Editing a nanobody against a KTSC domain-containing protein

The target, a KTSC domain-containing protein or one domain of it: MKMKTQVVKKDYIVGCLFFMKKMRGEMMERTEVSSSNIESIGYDESKKILEIEFKRGDVYQYKDVPDNIFQNLLRASSHGKYFNVHIKDKYPTIKIN

The starting nanobody: QVQLVEYGGGSVQAGGYLRLSCVASGSTFRLNIMGWYRQAPGKERELVASILGLVSTKYADSVKGRFTISRDNAKNTVYLQMNSLKPEDTAVYYCAAREAYNGAETYWGQGTQVTVSS

Modelled complex:
């Protein structure tokens, strides 16, 4: 259940921590892509972290990903094929949800 | 530094077509999101179409099926093919470009006028 109002002050305190993490760049903005398998892609250039949301709902972070890999992923004619060839199983990976 | 220059604006009759282009120059390698916005007098600037990379496109509902965005990275150019033009498409059209991560700056062109007469 989404809590929308009654826990506003509790949500505000949690939301304040969330907002502070956002202000420090700890929450990653993702951009939607046209792909059969990938919903959205984000990248933190300073931390070299690539974050991918898949259509099935899983979200993964790939660590130590160079900027050129991110750039080529975005420019690929198929985001899914590029991911499978150049990113999948190539970098330290964690599922974050 | 990034500069964006729009071409192809003008006046046409309703039902006509125009093709806009926007040439990017400067440090363009990371400008993976490019697009077109428009602003009619007295209205807020609104997204018309955007493209991420070469294949990931978005369109405003009001232009779906009529407008097509495309991109030629070798020429650092983004295009907007505008078909079946309507008087309500009359606006200044702005090219926009940005990088695809948090806090990225949006670069804007100077705009090009599109006028569609009944």
């Amino acid at each position: 259940m989404k809590m929308k109002t009654q826990v506003v002050k509790k949500d505000y305190i949690v939301g304040c921590l969330f907002f502070m993490k956002k202000m420090r760049g700890e929450m990653m903005e993702r951009t939607e892509v046209s792909s059969s398998n990938i919903e959205s892609i984000g990248y933190d250039e300073s931390k070299k972290i690539l974050e991918i949301e898949f259509k099935r709902g899983d979200v993964y972070q790939y660590k130590d990903v160079p900027d050129n890999i991110f750039q080529n992923l975005l420019r690929a004619s198929s985001h899914g094929k590029y991911f499978n060839v150049h990113i999948k199983d190539k970098y330290p990976t964690i599922k974050i949800n | 530094q990034v500069q964006l220059v729009e071409y192809g604006g003008g006046s046409v009759q309703a039902g006509g077509y125009l093709r806009l282009s926007c040439v990017a120059s400067g440090s363009t390698f990371r400008l993976n999101i490019m697009g077109w916005y428009r602003q009619a007098p007295g209205k807020e600037r609104e997204l018309v179409a955007s493209i991420l990379g070469l294949v990931s496109t978005k369109y405003a509902d009001s232009v779906k099926g009529r407008f097509t965005i495309s991109r030629d990275n070798a020429k650092n150019t983004v295009y907007l093919q505008m078909n079946s033009l309507k008087p309500e498409d009359t606006a200044v059209y702005y090219c926009a470009a940005r990088e695809a991560y948090n806090g990225a700056e949006t670069y804007w062109g100077q705009g090009t006028q599109v006028t569609v007469s009944s």

The target site combines a loop spanning M28 to S34, a patch around Y43 and E45, and helical residues including D67, F70, Q71, L74 and R75. The binder's CDR1 loop faces the helical part, CDR2 lies near target T31 to S34, and CDR3 reaches target E29 and F70. Numbering is sequential along each chain and follows no antibody scheme.

All structures and outcomes here are computed rather than measured, so read every binding effect as a prediction. Each design edits the incumbent, the best binder so far.

Would L52I help or hurt the interaction with the target?

Prediction: Neither, really. In CDR2, leucine rests against target T31 and L74. Isoleucine keeps only T31 in a shifted pose, suggesting that this L74 contact is dispensable. The starting design remains the incumbent.

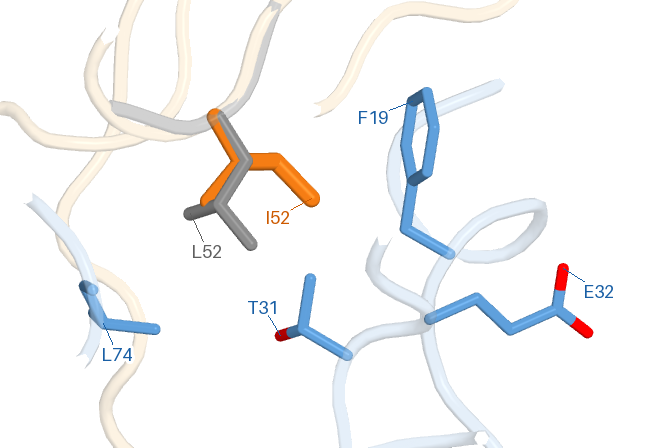
L52I near target T31 and L74, with the old binder overlaid on the new pose, the old side chain gray, the new orange and target residues blue. In every panel, a dashed line is a polar contact in that particular model; a bond that most other predictions lack is treated as absent in the text.

If the binder carried S50Y+N102Q, would its binding get stronger?

Prediction: Yes, it would get stronger. In CDR2, S50 has no stable contact, whereas Y50 meets target F18 and T31 and hydrogen-bonds to the E32 backbone. In CDR3, Q102 keeps asparagine's contacts with target E29, adds M28 and D44, and bonds backbone to backbone with Y43. As the pose moves, binder T57 gains a backbone hydrogen bond to target S34. Longer reach may help, but neither edit is isolated. Both carry forward.

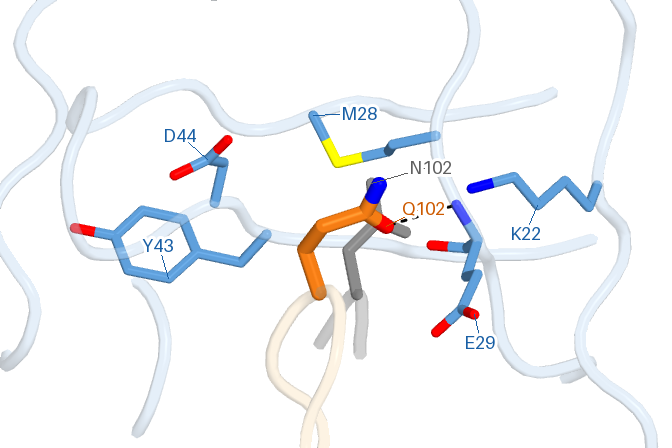
N102Q near target M28, E29, Y43 and D44, with the old binder overlaid on the new pose.

If the T106E variant were made, would it lose grip on the target?

Prediction: No, its grip stays about the same. This CDR3 position trades target L17 for G15, while binder R30 exchanges its salt bridge to target E45 for contact with Q71. The trades may cancel, and the incumbent stays.

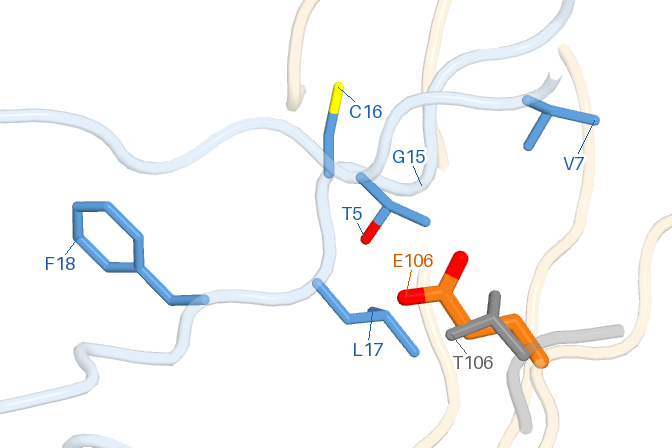
T106E near target G15 and L17.

Does Y101K+Q102F leave the target bound more firmly than the incumbent does?

Prediction: No, less firmly. In CDR3, Y101 lies against target Y43, E45, D67 and F70 and hydrogen-bonds to D67 and Q71. Lysine offers only a salt bridge to E45. Binder F102 still touches target E29 but loses glutamine's hydrogen bonds, and the pose shifts. Either edit could be responsible, and neither is kept.

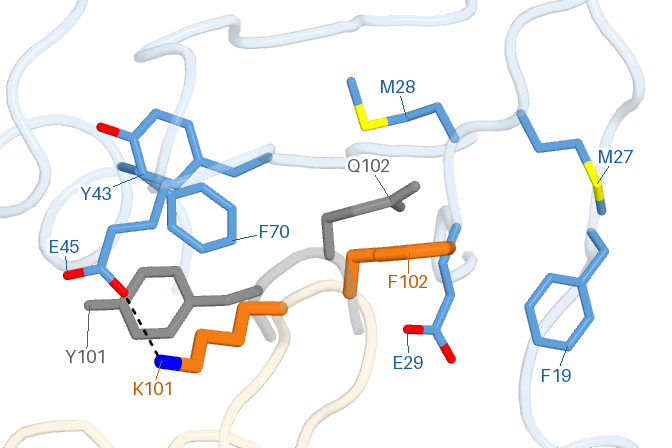
Y101K+Q102F near target E29, Y43, E45 and F70.

Is V55R expected to be affinity-enhancing or affinity-reducing?

Prediction: It is expected to be neither. Both side chains at this CDR2 position touch target S77, and the new charge finds no salt-bridge partner. Binder S56 loses its hydrogen bond to target H79 without evident net cost. Valine stays.

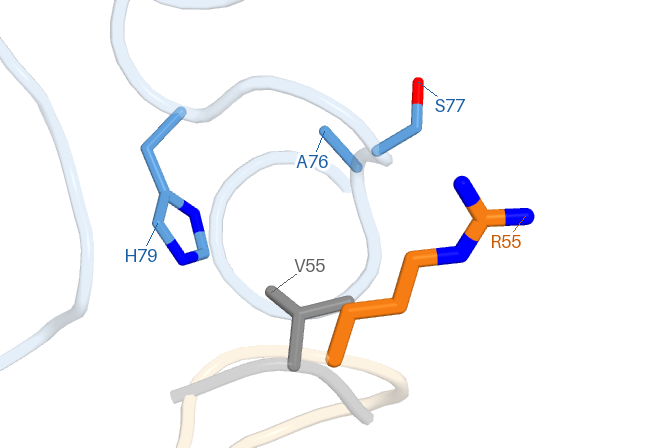
V55R near target S77 and H79.

Does T106I hurt binding?

Prediction: No, binding is essentially unchanged. Isoleucine gives up threonine's contact with target L17 and only grazes G15 and C16. With glutamate also tolerated, this position looks peripheral. The incumbent stands.

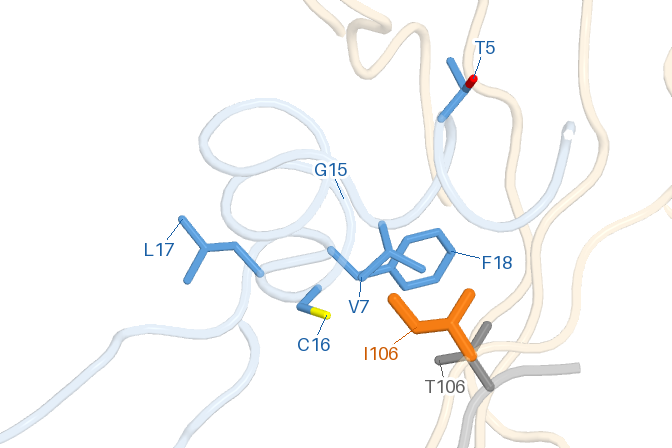
T106I near target G15, C16 and L17.

Would F29Q+Y50L help or hurt the interaction?

Prediction: Neither, really. In CDR1, Q29 loses the ring's packing against target R75 but keeps the backbone hydrogen bond to it. Binder L50 loses tyrosine's contacts with target F18, T31 and E32. The contacts do not explain why this costs so little, but it cautions against crediting Y50 alone for the earlier gain. Neither edit is adopted.

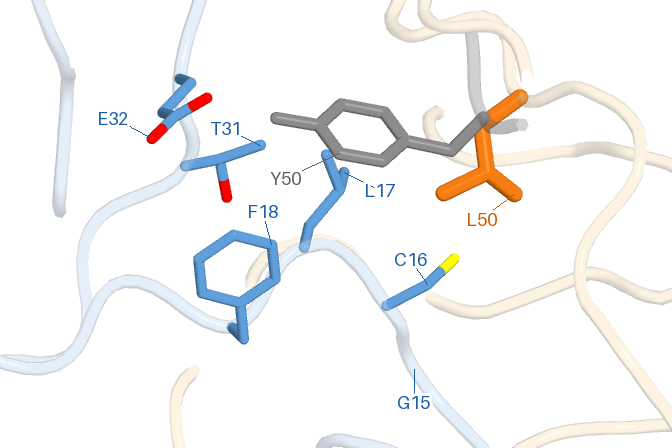
Y50L near target F18, T31 and E32.

If the binder carried Y101L, would its binding get stronger?

Prediction: No, it would weaken instead. Leucine still meets target Y43, E45 and F70 but cannot make tyrosine's hydrogen bonds to D67 and Q71. Binder A100 also loses target F70. A purely nonpolar side chain seems ill suited to this partly acidic patch, and the incumbent stays.

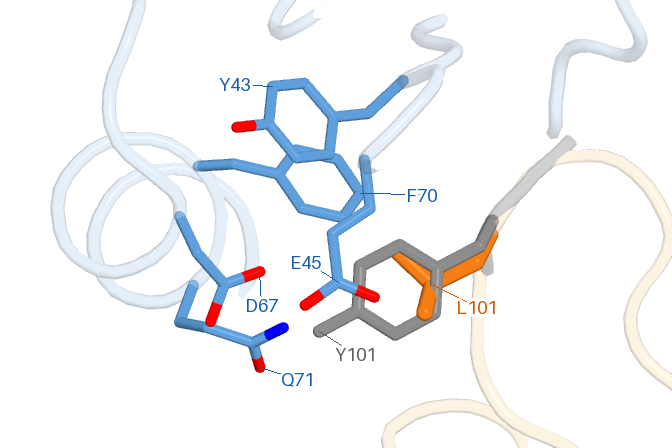
Y101L near target Y43, E45, D67 and Q71.

Would an R30K+A100F variant lose grip on the target?

Prediction: Yes, its grip would loosen greatly. In CDR1, lysine preserves arginine's salt bridges to target E45 and D67. In CDR3, phenylalanine extends alanine's contact with target F70 to T31, I41, G42 and L74, but the pose shifts and binder I33, L52 and Y101 lose contacts. The ring may wedge the surfaces apart, though its effect is not isolated. Both edits are dropped.

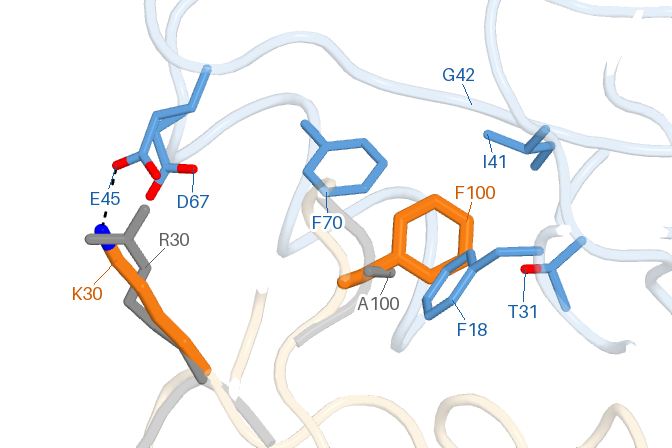
R30K+A100F near target I41, E45, D67 and F70.

I'm curious: does Y101R leave the target bound more firmly than the incumbent does?

Prediction: Yes, more firmly. Arginine trades tyrosine's broad contacts for packing and a salt bridge with target E45, while binder R30 loses its own bridge to E45 in the shifted pose. A long, positive side chain plausibly suits this acidic spot. Lysine also makes the bridge, but its design is confounded by Q102F. Y101R carries forward.

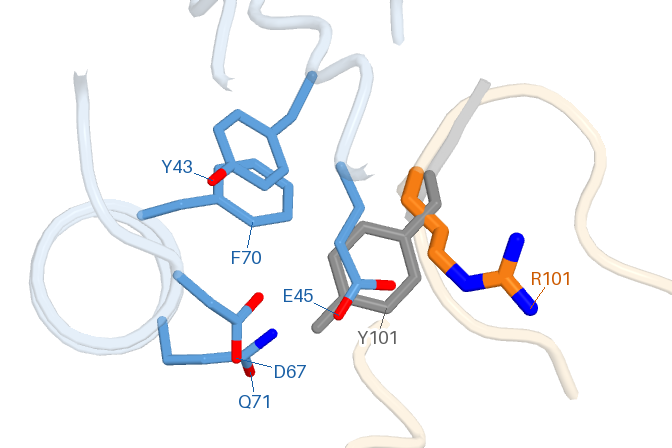
Y101R near target Y43, E45 and D67.

Is F29Y+N32Q expected to enhance or reduce affinity?

Prediction: It is expected to enhance it. In CDR1, Y29 keeps the backbone hydrogen bond to target R75 and adds packing against Q71 and R75. Binder Q32 retains asparagine's hydrogen bond to target Q71 and contact with L74, and also bonds to the Q71 backbone as the pose adjusts. The longer side chains may fit the helix better, and they join the incumbent together.

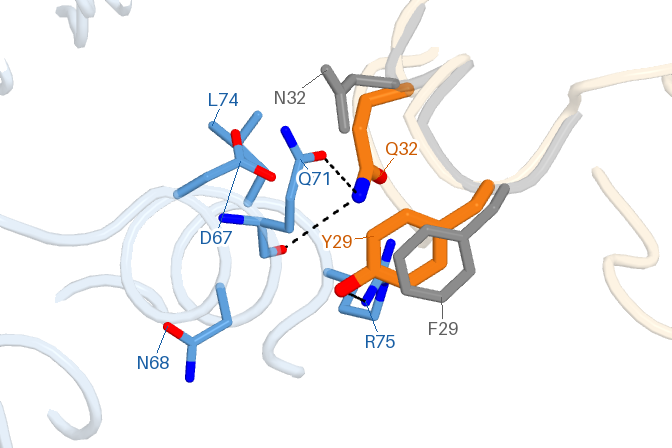
F29Y+N32Q near target Q71, L74 and R75, with the old binder overlaid on the new pose.

Does R98Y hurt binding?

Prediction: Yes, it hurts binding badly. In CDR3, R98 forms a salt bridge with target E29, which neutral tyrosine cannot replace. That loss is a likely cause, but the variant cannot be placed reliably on the target. Arginine stays.

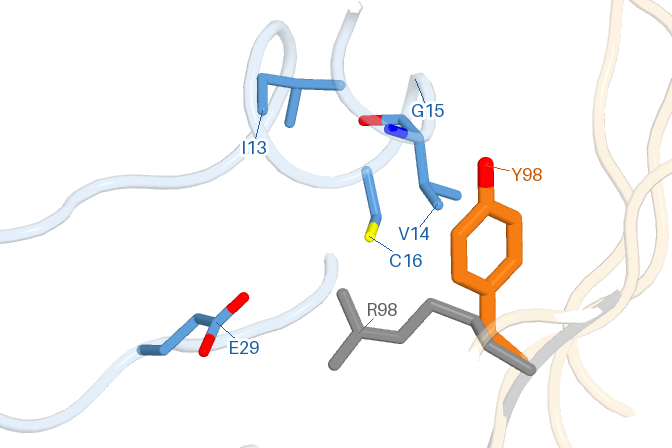
R98Y laid onto the earlier pose, near target G15 and E29.

Would R30E+S56P help or hurt the interaction?

Prediction: Hurt, and severely. Glutamate reverses the charge that binder R30 pairs with target D67. In CDR2, proline removes the hydroxyl of S56, a residue that hydrogen-bonds to target H79 and the S34 backbone. Either could be costly, but no dependable pose shows the new contacts. The incumbent holds.

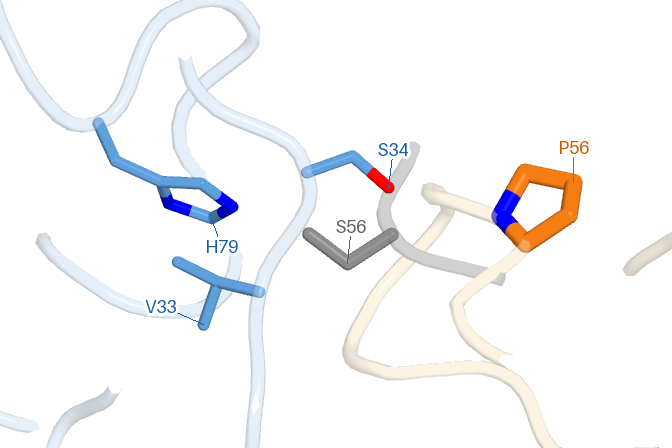
S56P laid onto the earlier pose, near target V33, S34 and H79.

If the binder carried R30L+K58Q, would it bind more strongly?

Prediction: No, binding would weaken sharply. Binder R30 loses its salt bridge to target D67, and K58 in CDR2 loses its bridge to target E32. Their neutral replacements only brush the surface, and binder Y29 loses its packing. Charge pairing appears important, though the blame cannot be divided. Neither edit is kept.

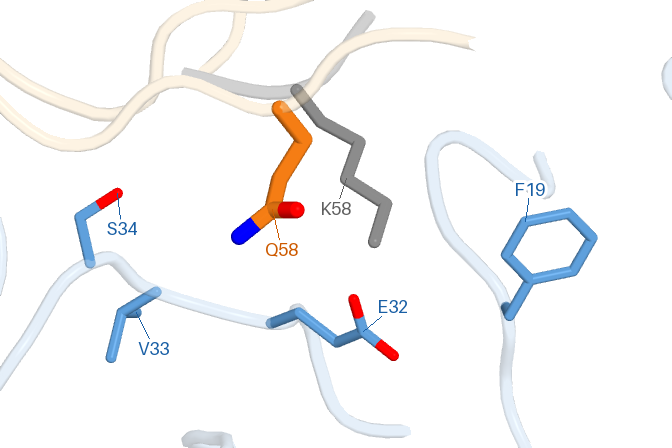
K58Q near target E32, V33 and S34.

If the T57P+R101Q variant were made, would it lose grip?

Prediction: Yes, its grip would loosen. In CDR2, proline, which lacks a backbone NH, loses threonine's backbone hydrogen bond to target S34. Binder Q101 touches target Y43 instead of bridging to E45. Binder R30 regains its bridge to target E45, apparently without making up for these losses. The incumbent stays.

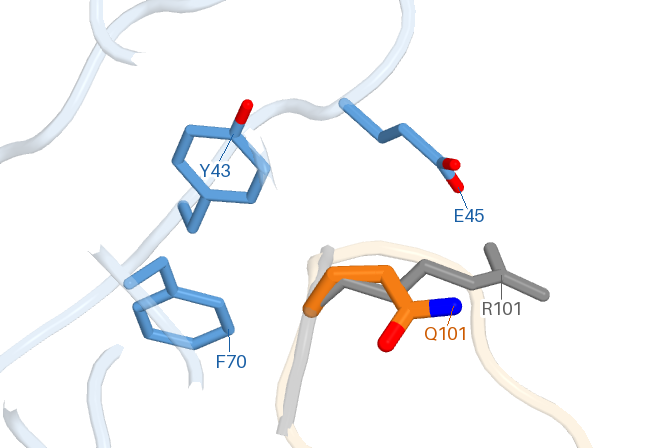
R101Q near target Y43, E45 and F70.

Does Y50P+G53K hold the target more firmly than the incumbent does?

Prediction: No, far less firmly. Binder Y50 contacts target T31 and the E32 backbone, while G53, also in CDR2, just skims target L74 and R75. Proline may distort the backbone and lysine may crowd the helix, but without a reliable pose both ideas are conjecture. Both edits are discarded.

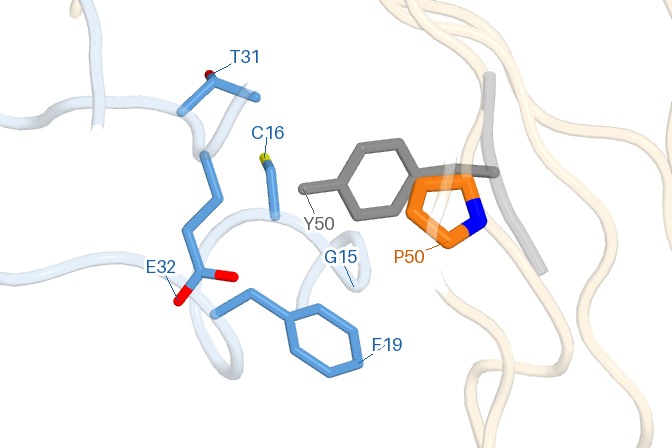
Y50P laid onto the earlier pose, near target T31 and E32.

Is V55P expected to be affinity-enhancing or affinity-reducing?

Prediction: It is expected to be strongly reducing. The position swaps contact with target S77 for a backbone hydrogen bond to S34, but the binder shifts, and its Y29, R30 and Q32 each lose an interaction with target Q71. Since arginine is tolerated here, proline's backbone constraint is the likelier problem. Valine stays.

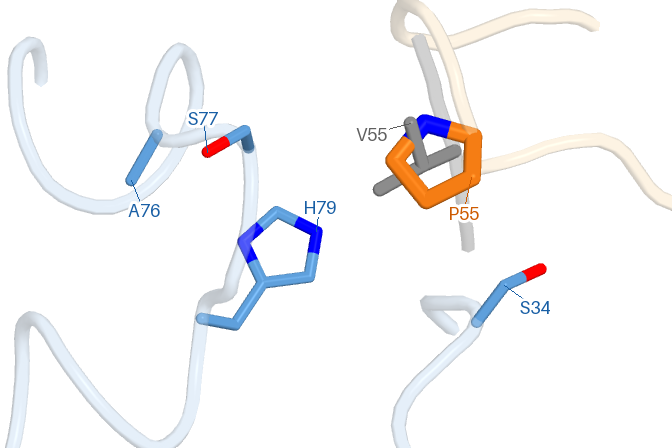
V55P near target S34, S77 and H79.

Does Q32L hurt binding?

Prediction: Yes, it hurts a great deal. Leucine lies against target Q71, L74 and R75 but cannot form glutamine's hydrogen bonds to Q71. The pose moves, and binder Y29 and R30 lose that residue too. New contacts elsewhere, including with target F18, seem a poor substitute. Glutamine stays.

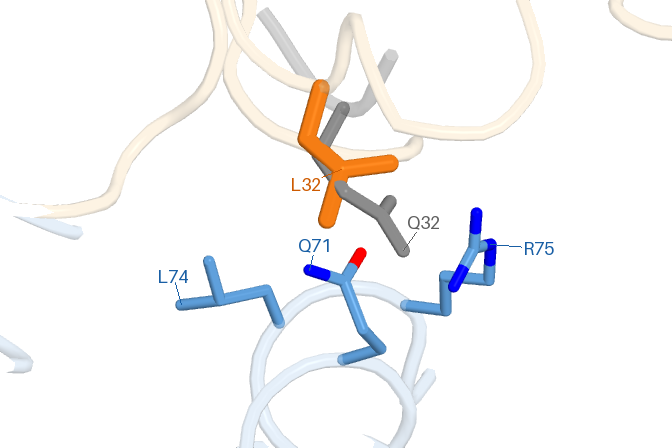
Q32L near target Q71, L74 and R75.

The best design overall carries F29Y+N32Q+S50Y+Y101R+N102Q. It is predicted to bind far better than the start, with a confidently modelled interface.

Its sequence: QVQLVEYGGGSVQAGGYLRLSCVASGSTYRLQIMGWYRQAPGKERELVAYILGLVSTKYADSVKGRFTISRDNAKNTVYLQMNSLKPEDTAVYYCAAREARQGAETYWGQGTQVTVSS

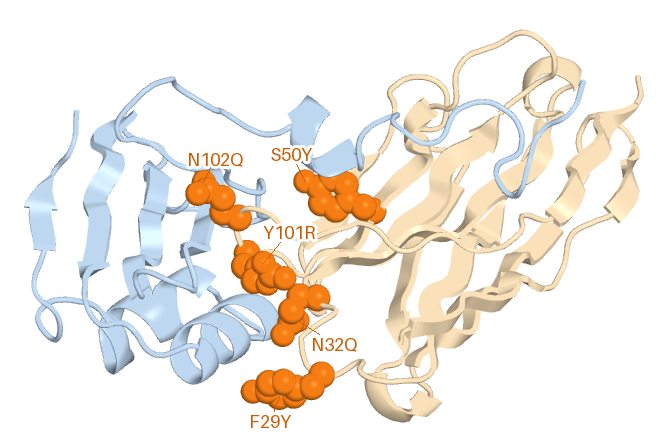
The final complex, with the target pale blue, the binder pale orange and side chains that differ from the start as orange spheres.

The predictions favor a binder that meets this target's acidic residues with positive side chains: binder R30, K58, R98 and R101 pair with target D67, E32, E29 and E45, respectively. They also favor hydrogen bonding, with glutamine at binder position 32 engaging target Q71 alongside binder Y29, glutamine at 102 engaging the backbone of target E29 and Y43, and binder S56 and T57 holding target S34. Support for several of these comes only from paired edits.

Binder positions 52, 55 and 106 tolerate some change without predicted gain. The predictions argue against removing the positive charges, placing leucine at 32 or 101, introducing proline into CDR2 and, less certainly, replacing the small A100 with a bulky ring.